Scientist: The target is Immunity protein 22, from Bacilli.

Target sequence: MADKNDVSLWLGNFSDKEALDKYVEVSYTEEGDSIPSQFEKDYKLGYYDRDLIERDWIPVKNKNIRELLEGFSYDEQLIPQFKNQETIYNSILLVYNYSYNKEEDKRISIVNQNYQINFVGVASYLDE

Starting binder sequence: RKIVQLELIGEPLKTGKIAEVTFRLTYDDGSESPELRIEVKDAENKSDLELAQEVFDRLKALQ

Folding the sequences together gives this model.
């Protein structure tokens, strides 16, 4: 377990790929200061490596975790650590080397007119 | 002011067919509600997201 890295998983429903891309988009001021993404605002994320976000939008919603996670980095290690879902999703969002602590923030599900997003859990992978 | 977002606070507490859902609202002027609680009936087979969506829809309809 000493070299184990954490991955935090969110699943959601967004209208299209561009909507998901905008959700995680970080912008910058002219002075180079970052403007947090809506994702960062929604979950009050602390530090994480923005280069270690992986995401995908699929045109047909699915609840099968293997189908949702296939193709992501370390997918064969991650898939067994999650369960098939109780509802269907079109959006997958993974943050590698990051463990979201929902007890401090207590934010699990967020819904509005534009999207739904749900924190699913944390898994671990071996980097080799 | 109009409700534009609901965030679920913690996992719903399920007792039989009833779930106690704790949540916070965001309004179109950017303000937030305090934490609120509501009971949802027929909840035993509903996911957290489905409960959140149901509460959101119900509260928006009351406006």
């Amino acid at each position: 377990m000493a070299d184990k890295n954490d991955v935090s998983l969110w699943l959601g429903n967004f209208s299209d790929k561009e909507a998901l891309d905008k959700y995680v988009e970080v912008s910058y001021t002219e002075e180079g200061d970052s403007i947090p993404s809506q994702f960062e605002k929604d979950y009050k994320l602390g530090y994480y490596d923005r280069d270690l976000i992986e995401r995908d939008w699929i045109p047909v919603k699915n609840k099968n975790i293997r189908e949702l996670l296939e193709g992501f980095s370390y997918d064969e290690q991650l898939i067994p650590q999650f369960k098939n879902q109780e509802t269907i999703y079109n959006s997958i969002l993974l943050v590698y080397n990051y463990s979201y602590n929902k007890e401090e923030d207590k934010r699990i599900s967020i819904v509005n007119q534009n999207y739904q997003i749900n924190f699913v859990g944390v898994a671990s992978y071996l980097d080799e | 002011r109009k409700i534009v977002q609901l965030e679920l606070i913690g996992e719903p507490l399920k007792t039989g067919k009833i779930a106690e859902v704790t949540f916070r609202l965001t309004y179109d002027d950017g303000s937030e509600s305090p934490e609120l609680r509501i009971e949802v009936k027929d909840a035993e087979n509903k996911s957290d997201l489905e409960l959140a969506q149901e509460v959101f829809d119900r509260l928006k309809a009351l406006q």

All structures and binding effects here are predicted, and none has been measured.

Would the binder's Glu7Lys+Leu49Val variant be a stronger or a weaker candidate?

Colleague: Weaker, by prediction. Glu7, on the binder's first strand, forms a salt bridge with target Arg107, and lysine replaces that attraction with likely repulsion. Val49, on the binder's first helix, keeps leucine's contacts with target Tyr89 and Gln116 and adds Thr87, so the charge reversal is the likelier culprit.

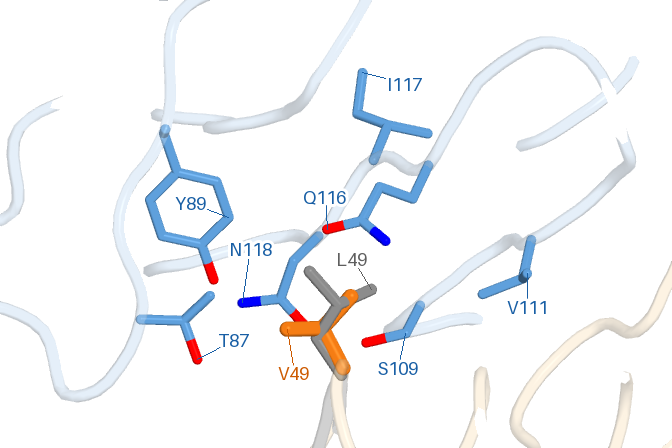
Leu49Val near target Thr87, Tyr89 and Gln116, with the old side chain gray, the new one orange and target residues blue. Dashes in these pictures mark polar contacts in a single prediction; the text follows the consensus of the predictions, so the two can differ.

Scientist: Would swapping the working design for Ala52Gly+Phe56Met improve our hit?

Colleague: No, a large predicted setback. Phe56, on the helix, rests against target Val111 and Asn112, while methionine reaches only Val111. Binder Leu6 also loses its packing against Val111. Glycine may loosen the helix, adding to the loss of the ring.

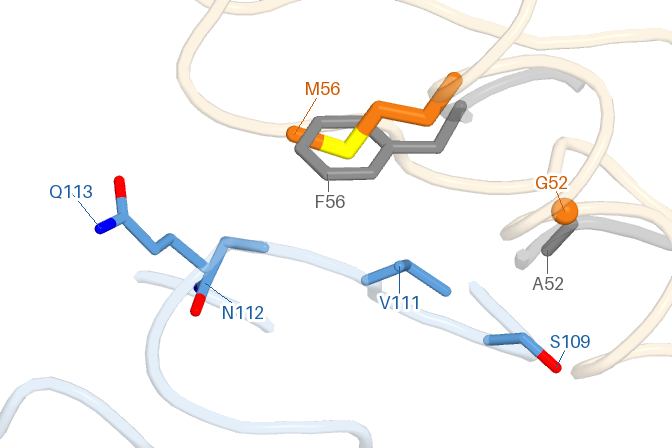
Ala52Gly+Phe56Met near target Ser109, Val111 and Asn112.

Scientist: Explain what Leu6Met+Gly10Tyr does to binding.

Colleague: It is predicted to impair it. Met6 keeps the strand's backbone hydrogen bond with target Val111 but loses the side-chain packing. Tyr10 gives up glycine's backbone bond with target Lys106 and only grazes Ile108. Perhaps that loop needs glycine's flexibility.

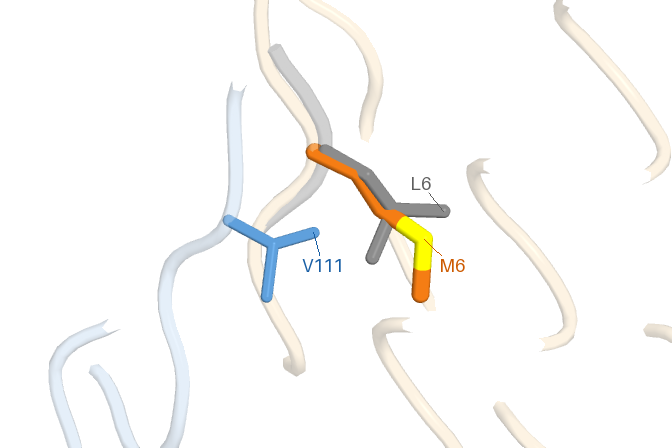
Leu6Met beside target Val111.

Scientist: Is Leu8Thr+Leu49Phe stronger or weaker?

Colleague: Neither; it seems equivalent in the model. Thr8 keeps the strand paired with target Ser109 and adds hydrogen bonds there and to Ile108. Phe49 extends leucine's reach to target Thr87 and Asn118. Binder Leu6 loses its packing against target Val111, which may offset these gains.

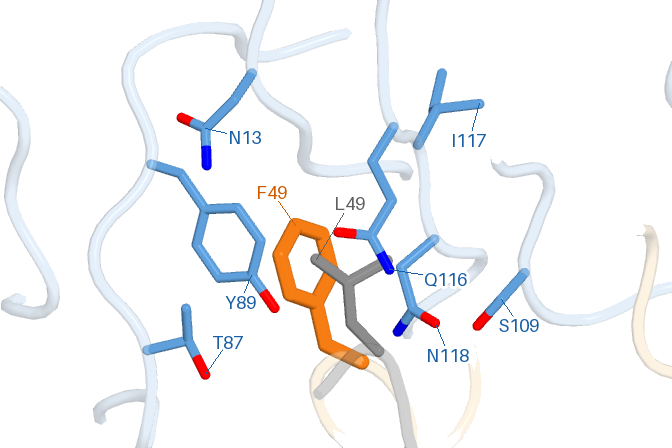
Leu49Phe among target Thr87, Tyr89, Gln116 and Asn118.

Scientist: Would moving to Gln5Phe+Gln53Thr be an improvement?

Colleague: No, it is predicted to be far worse. Gln5 on the strand hydrogen-bonds to target Asn112, and Gln53 on the helix to target Gln116. Phenylalanine has no polar group and threonine may be too short, but the variant cannot be placed reliably, so its contacts are unknown.

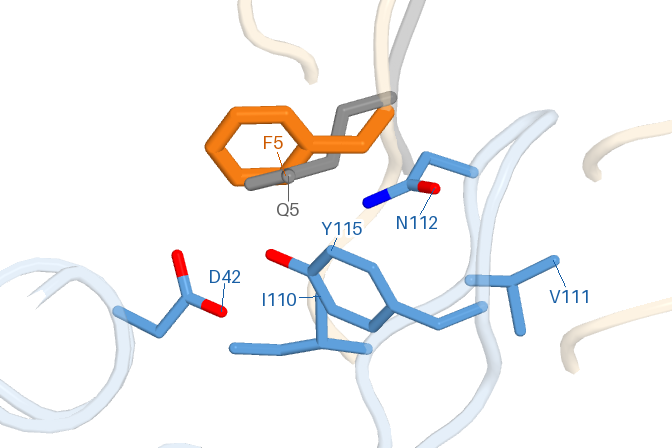
Gln5Phe near target Asp42, Ile110 and Asn112.

Scientist: What does Glu50Tyr+Ala52Ser do?

Colleague: It greatly impairs predicted binding. Both helix positions go from brushing the target to having no consistent contact. The binder shifts, and despite new contacts elsewhere, Leu49 leaves target Tyr89 and Gln116, and Leu6 stops packing against Val111. Serine may be too polar beside Val111, though the tyrosine could also be responsible.

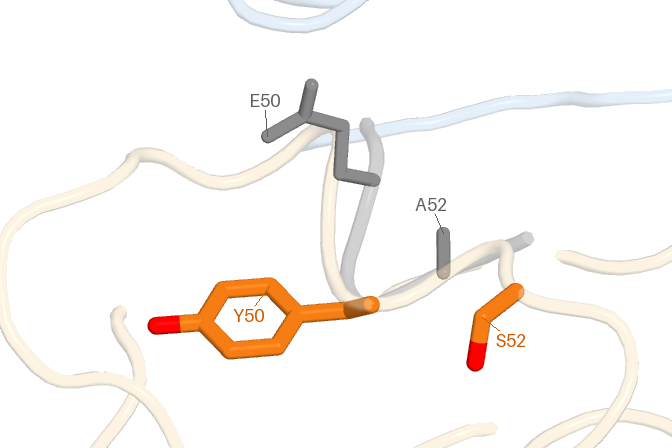
Glu50Tyr+Ala52Ser, with the earlier binder superimposed on the variant's pose and no target residue near enough to draw.

Scientist: Would Asp48Val+Phe56Thr be a stronger or a weaker candidate?

Colleague: Much weaker, the prediction suggests. Helix position 48 touches the target only lightly with either residue. Thr56 merely skims target Val111, where phenylalanine covered it and Asn112, and binder Leu6 again loses its packing. Both replacements of Phe56 hint that its broad ring matters.

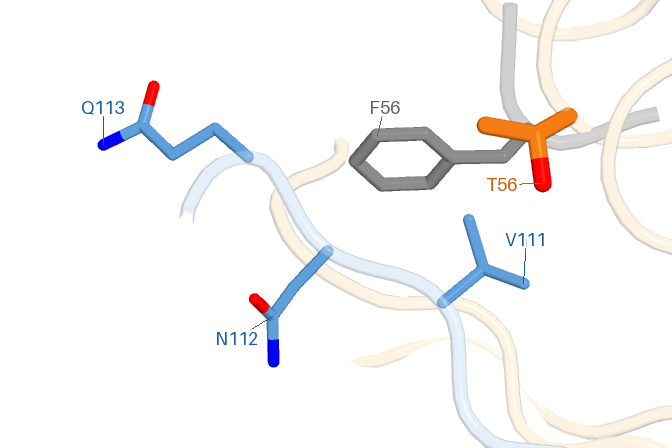
Phe56Thr near target Val111, Asn112 and Gln113.

Scientist: Would switching to Glu7Arg+Leu49Phe help?

Colleague: No, a large setback is expected. Arg7 loses the salt bridge and puts a positive charge beside target Arg107. Phe49 gains target Thr87 and Asn118 but lets go of Tyr89. Since Phe49 was tolerated alongside Thr8, suspicion falls mainly on the arginine.

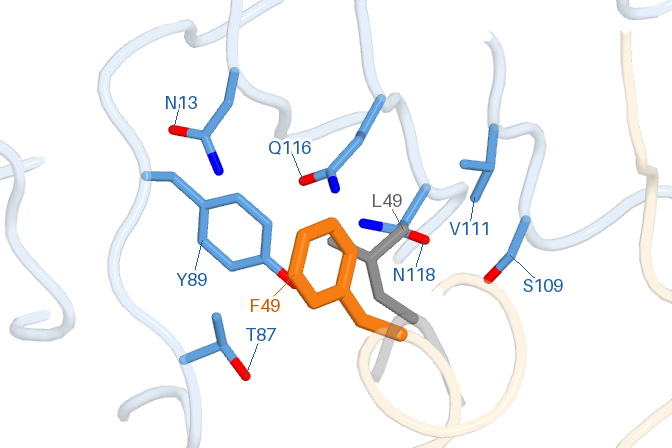
Leu49Phe near target Thr87, Tyr89, Gln116 and Asn118.

Scientist: Explain the effect of Gln5Glu+Leu49Val.

Colleague: Modelled binding drops sharply. Glu5 still lies against target Ile110 and Asn112, but loses glutamine's hydrogen bond and brings a negative charge near target Asp42, probably an unwelcome pairing. Val49 trades target Tyr89 for Thr87, and binder Gly10 loses its backbone bond with target Lys106.

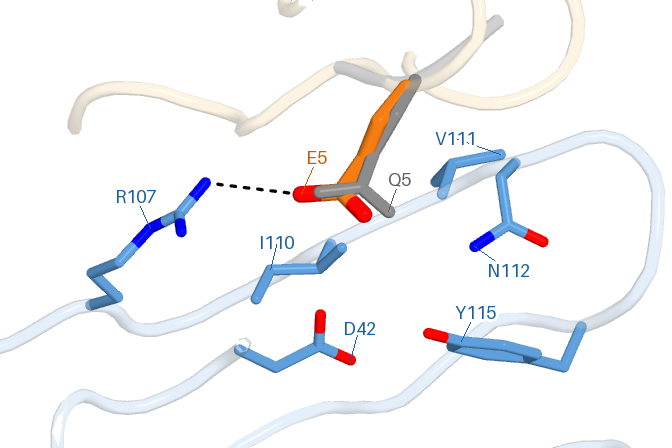
Gln5Glu near target Asp42, Ile110 and Asn112.

Scientist: Is Leu49Met+Ala52Phe stronger or weaker?

Colleague: Far weaker, as computed. Ala52 sits close to target Ser109 and Val111, so a ring there could crowd the helix away from the target, taking position 49 off Tyr89 and Gln116. That is only a guess, since no dependable binding arrangement emerges.

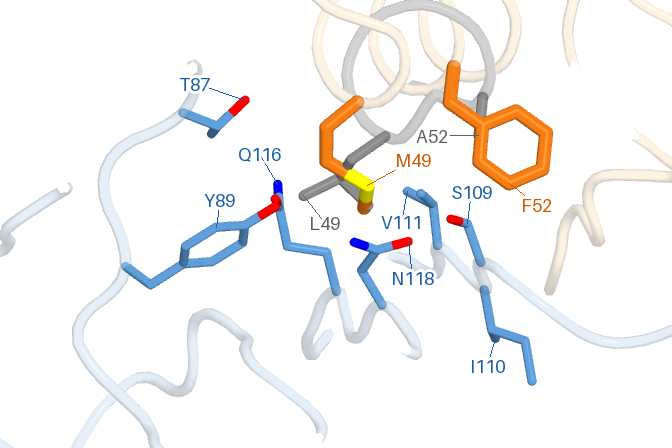
Leu49Met+Ala52Phe near target Tyr89, Ser109, Val111 and Gln116.

Scientist: Would Ile9Tyr+Leu49Glu improve on the working design?

Colleague: No, a predicted setback. Ile9 on the strand brushes target Lys106, whereas tyrosine finds no lasting partner. Glu49 keeps leucine's neighbors and hydrogen-bonds to target Tyr89, but binder Gln53 loses its bond to target Gln116. Partly burying a charge may cost more than the new bonds repay.

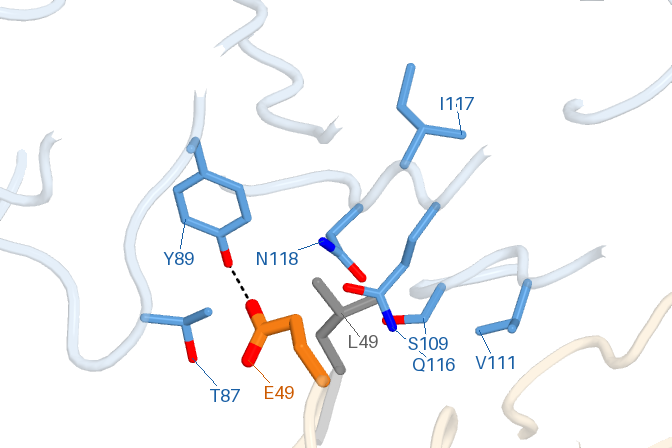
Leu49Glu among target Tyr89, Gln116 and Asn118.

Scientist: What does Glu7Tyr+Leu49His do to binding?

Colleague: It is expected to impair it badly. Tyr7 replaces the salt bridge to target Arg107 with a hydrogen bond, although binder Glu32 now pairs with that arginine. His49 adds hydrogen bonds to target Tyr89 and Gln116, while binder Gln53 loses its own. These exchanges don't clearly explain so large a drop.

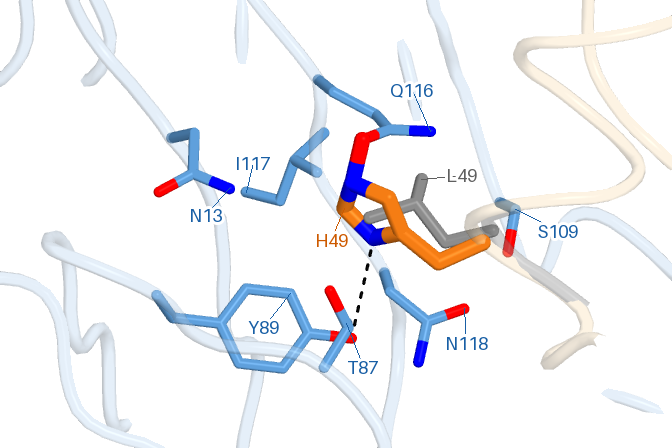
Leu49His among target Thr87, Tyr89 and Gln116.

Scientist: Would Leu8Phe+Ala52Val be a stronger or a weaker candidate?

Colleague: Much weaker, by prediction. Phe8 preserves the strand pairing and extends it to target Ile108. Val52 presses on target Ser109 and Val111, which alanine only brushed, while binder Leu6 loses its packing against Val111. The added bulk may overfill the space between strand and helix.

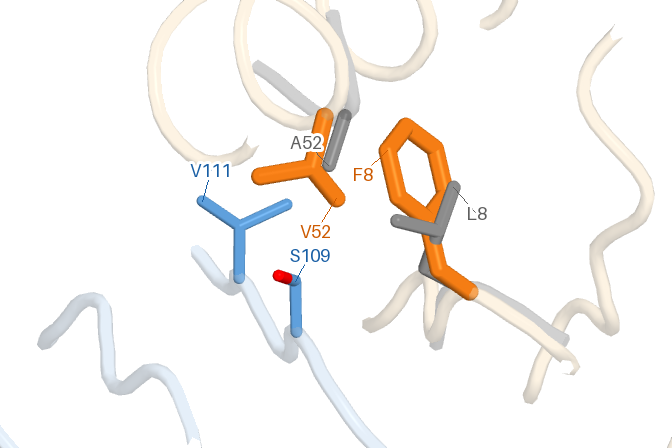
Leu8Phe+Ala52Val beside target Ser109 and Val111.

Scientist: Would swapping in Val4Glu+Glu11Lys improve our hit?

Colleague: No, the model indicates a setback. Strand position 4 stays peripheral, losing its faint contact with target Val111. Glu11, in the loop, leans on target Ile108, but lysine makes no stable contact. Repulsion from target Lys106 and Arg107 is possible, though the contacts don't show it.

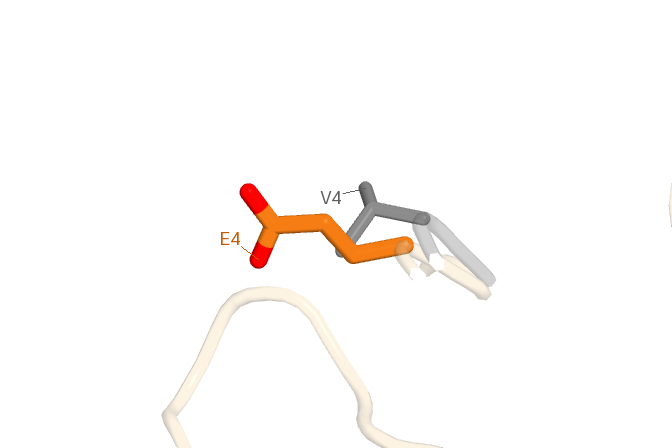
Val4Glu, with no target residue near enough to draw.

Scientist: Explain what Leu49Ile+Glu50Lys does.

Colleague: It enhances predicted binding, and this becomes the working design. Ile49 trades target Tyr89 for Thr87, Ser109 and Asn118, keeps Gln116, and makes a hydrogen bond involving the backbone with Ser109. Binder Ser47 bonds to target Thr87, and Ile9 settles against Arg107. Lys50 hardly touches the target, but removes a negative charge near its Glu86. Better shape or better charge could explain the gain.

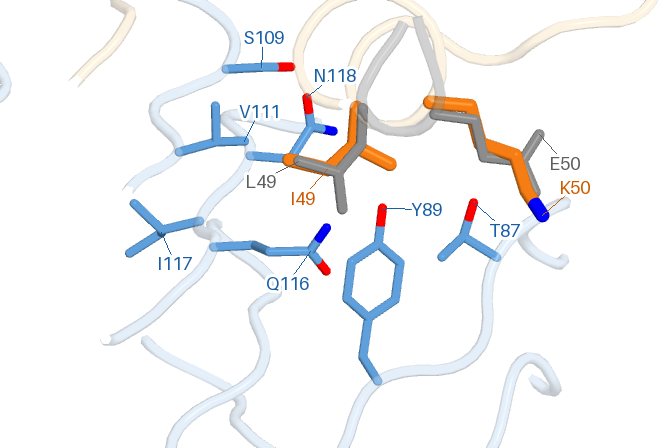
Leu49Ile+Glu50Lys near target Thr87, Ser109, Gln116 and Asn118.

Scientist: On that background, is Leu8Met+Asp48Asn stronger or weaker?

Colleague: Stronger, by prediction, so both mutations are kept. Met8 retains the backbone bonds with target Ile108 and Ser109, and its flexible side chain now lies against both, where leucine covered only Ser109. Asn48 holds aspartate's contact with Ile108 without the charge, which may suit that greasy neighbor. Binder Ile9 also reaches target Asp105, and binder Glu35 no longer sits near that like charge. Neither mutation can be credited alone.

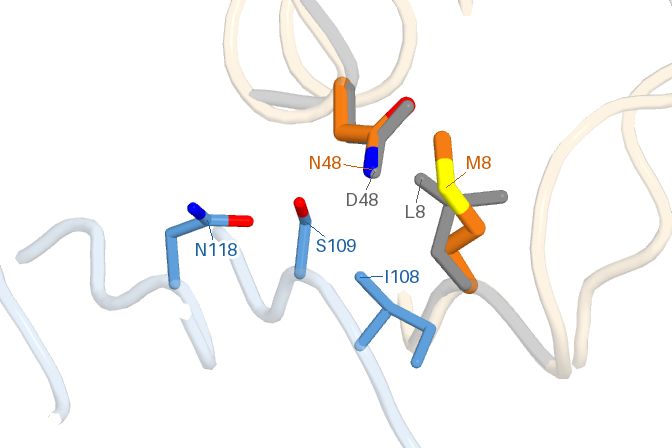
Leu8Met+Asp48Asn near target Ile108, Ser109 and Asn118.

Scientist: Which design is best overall?

Colleague: The one carrying Leu8Met+Asp48Asn+Leu49Ile+Glu50Lys. Its predicted binding is far better than the starting design's, and its interface is modelled with confidence.

Final sequence: RKIVQLEMIGEPLKTGKIAEVTFRLTYDDGSESPELRIEVKDAENKSNIKLAQEVFDRLKALQ

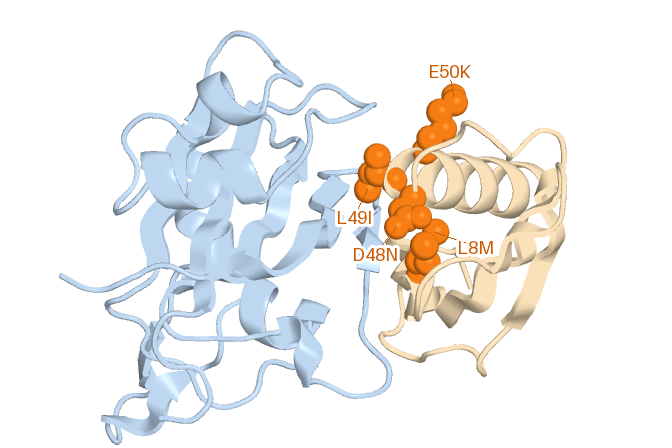
The final complex, with the target pale blue, the binder pale orange and side chains that differ from the start as orange spheres.

Scientist: So what does this target want from a binder?

Colleague: The predictions favor a strand paired with the target's backbone from Lys106 to Val111, through binder Leu6, Met8 and Gly10, with a helix packed alongside. On the strand they favor a neutral hydrogen-bonding Gln5 by target Asp42 and Asn112, an acidic Glu7 facing Arg107, and aliphatic side chains at 6, 8 and 9.

On the helix they favor Ile49, which in the final design fills the patch formed by target Thr87, Tyr89, Ser109, Val111, Gln116 and Asn118, with Asn48 and Lys50 beside it. Gln53 bonds to target Gln116, while Leu6, a small Ala52 and an aromatic Phe56 surround target Val111.

They disfavor a positive charge at 7, a negative one at 5, replacing Ala52 or Phe56, and polar residues at 49 that cost Gln53 its bond. Because the mutations came in pairs, each of these single-position preferences remains an inference.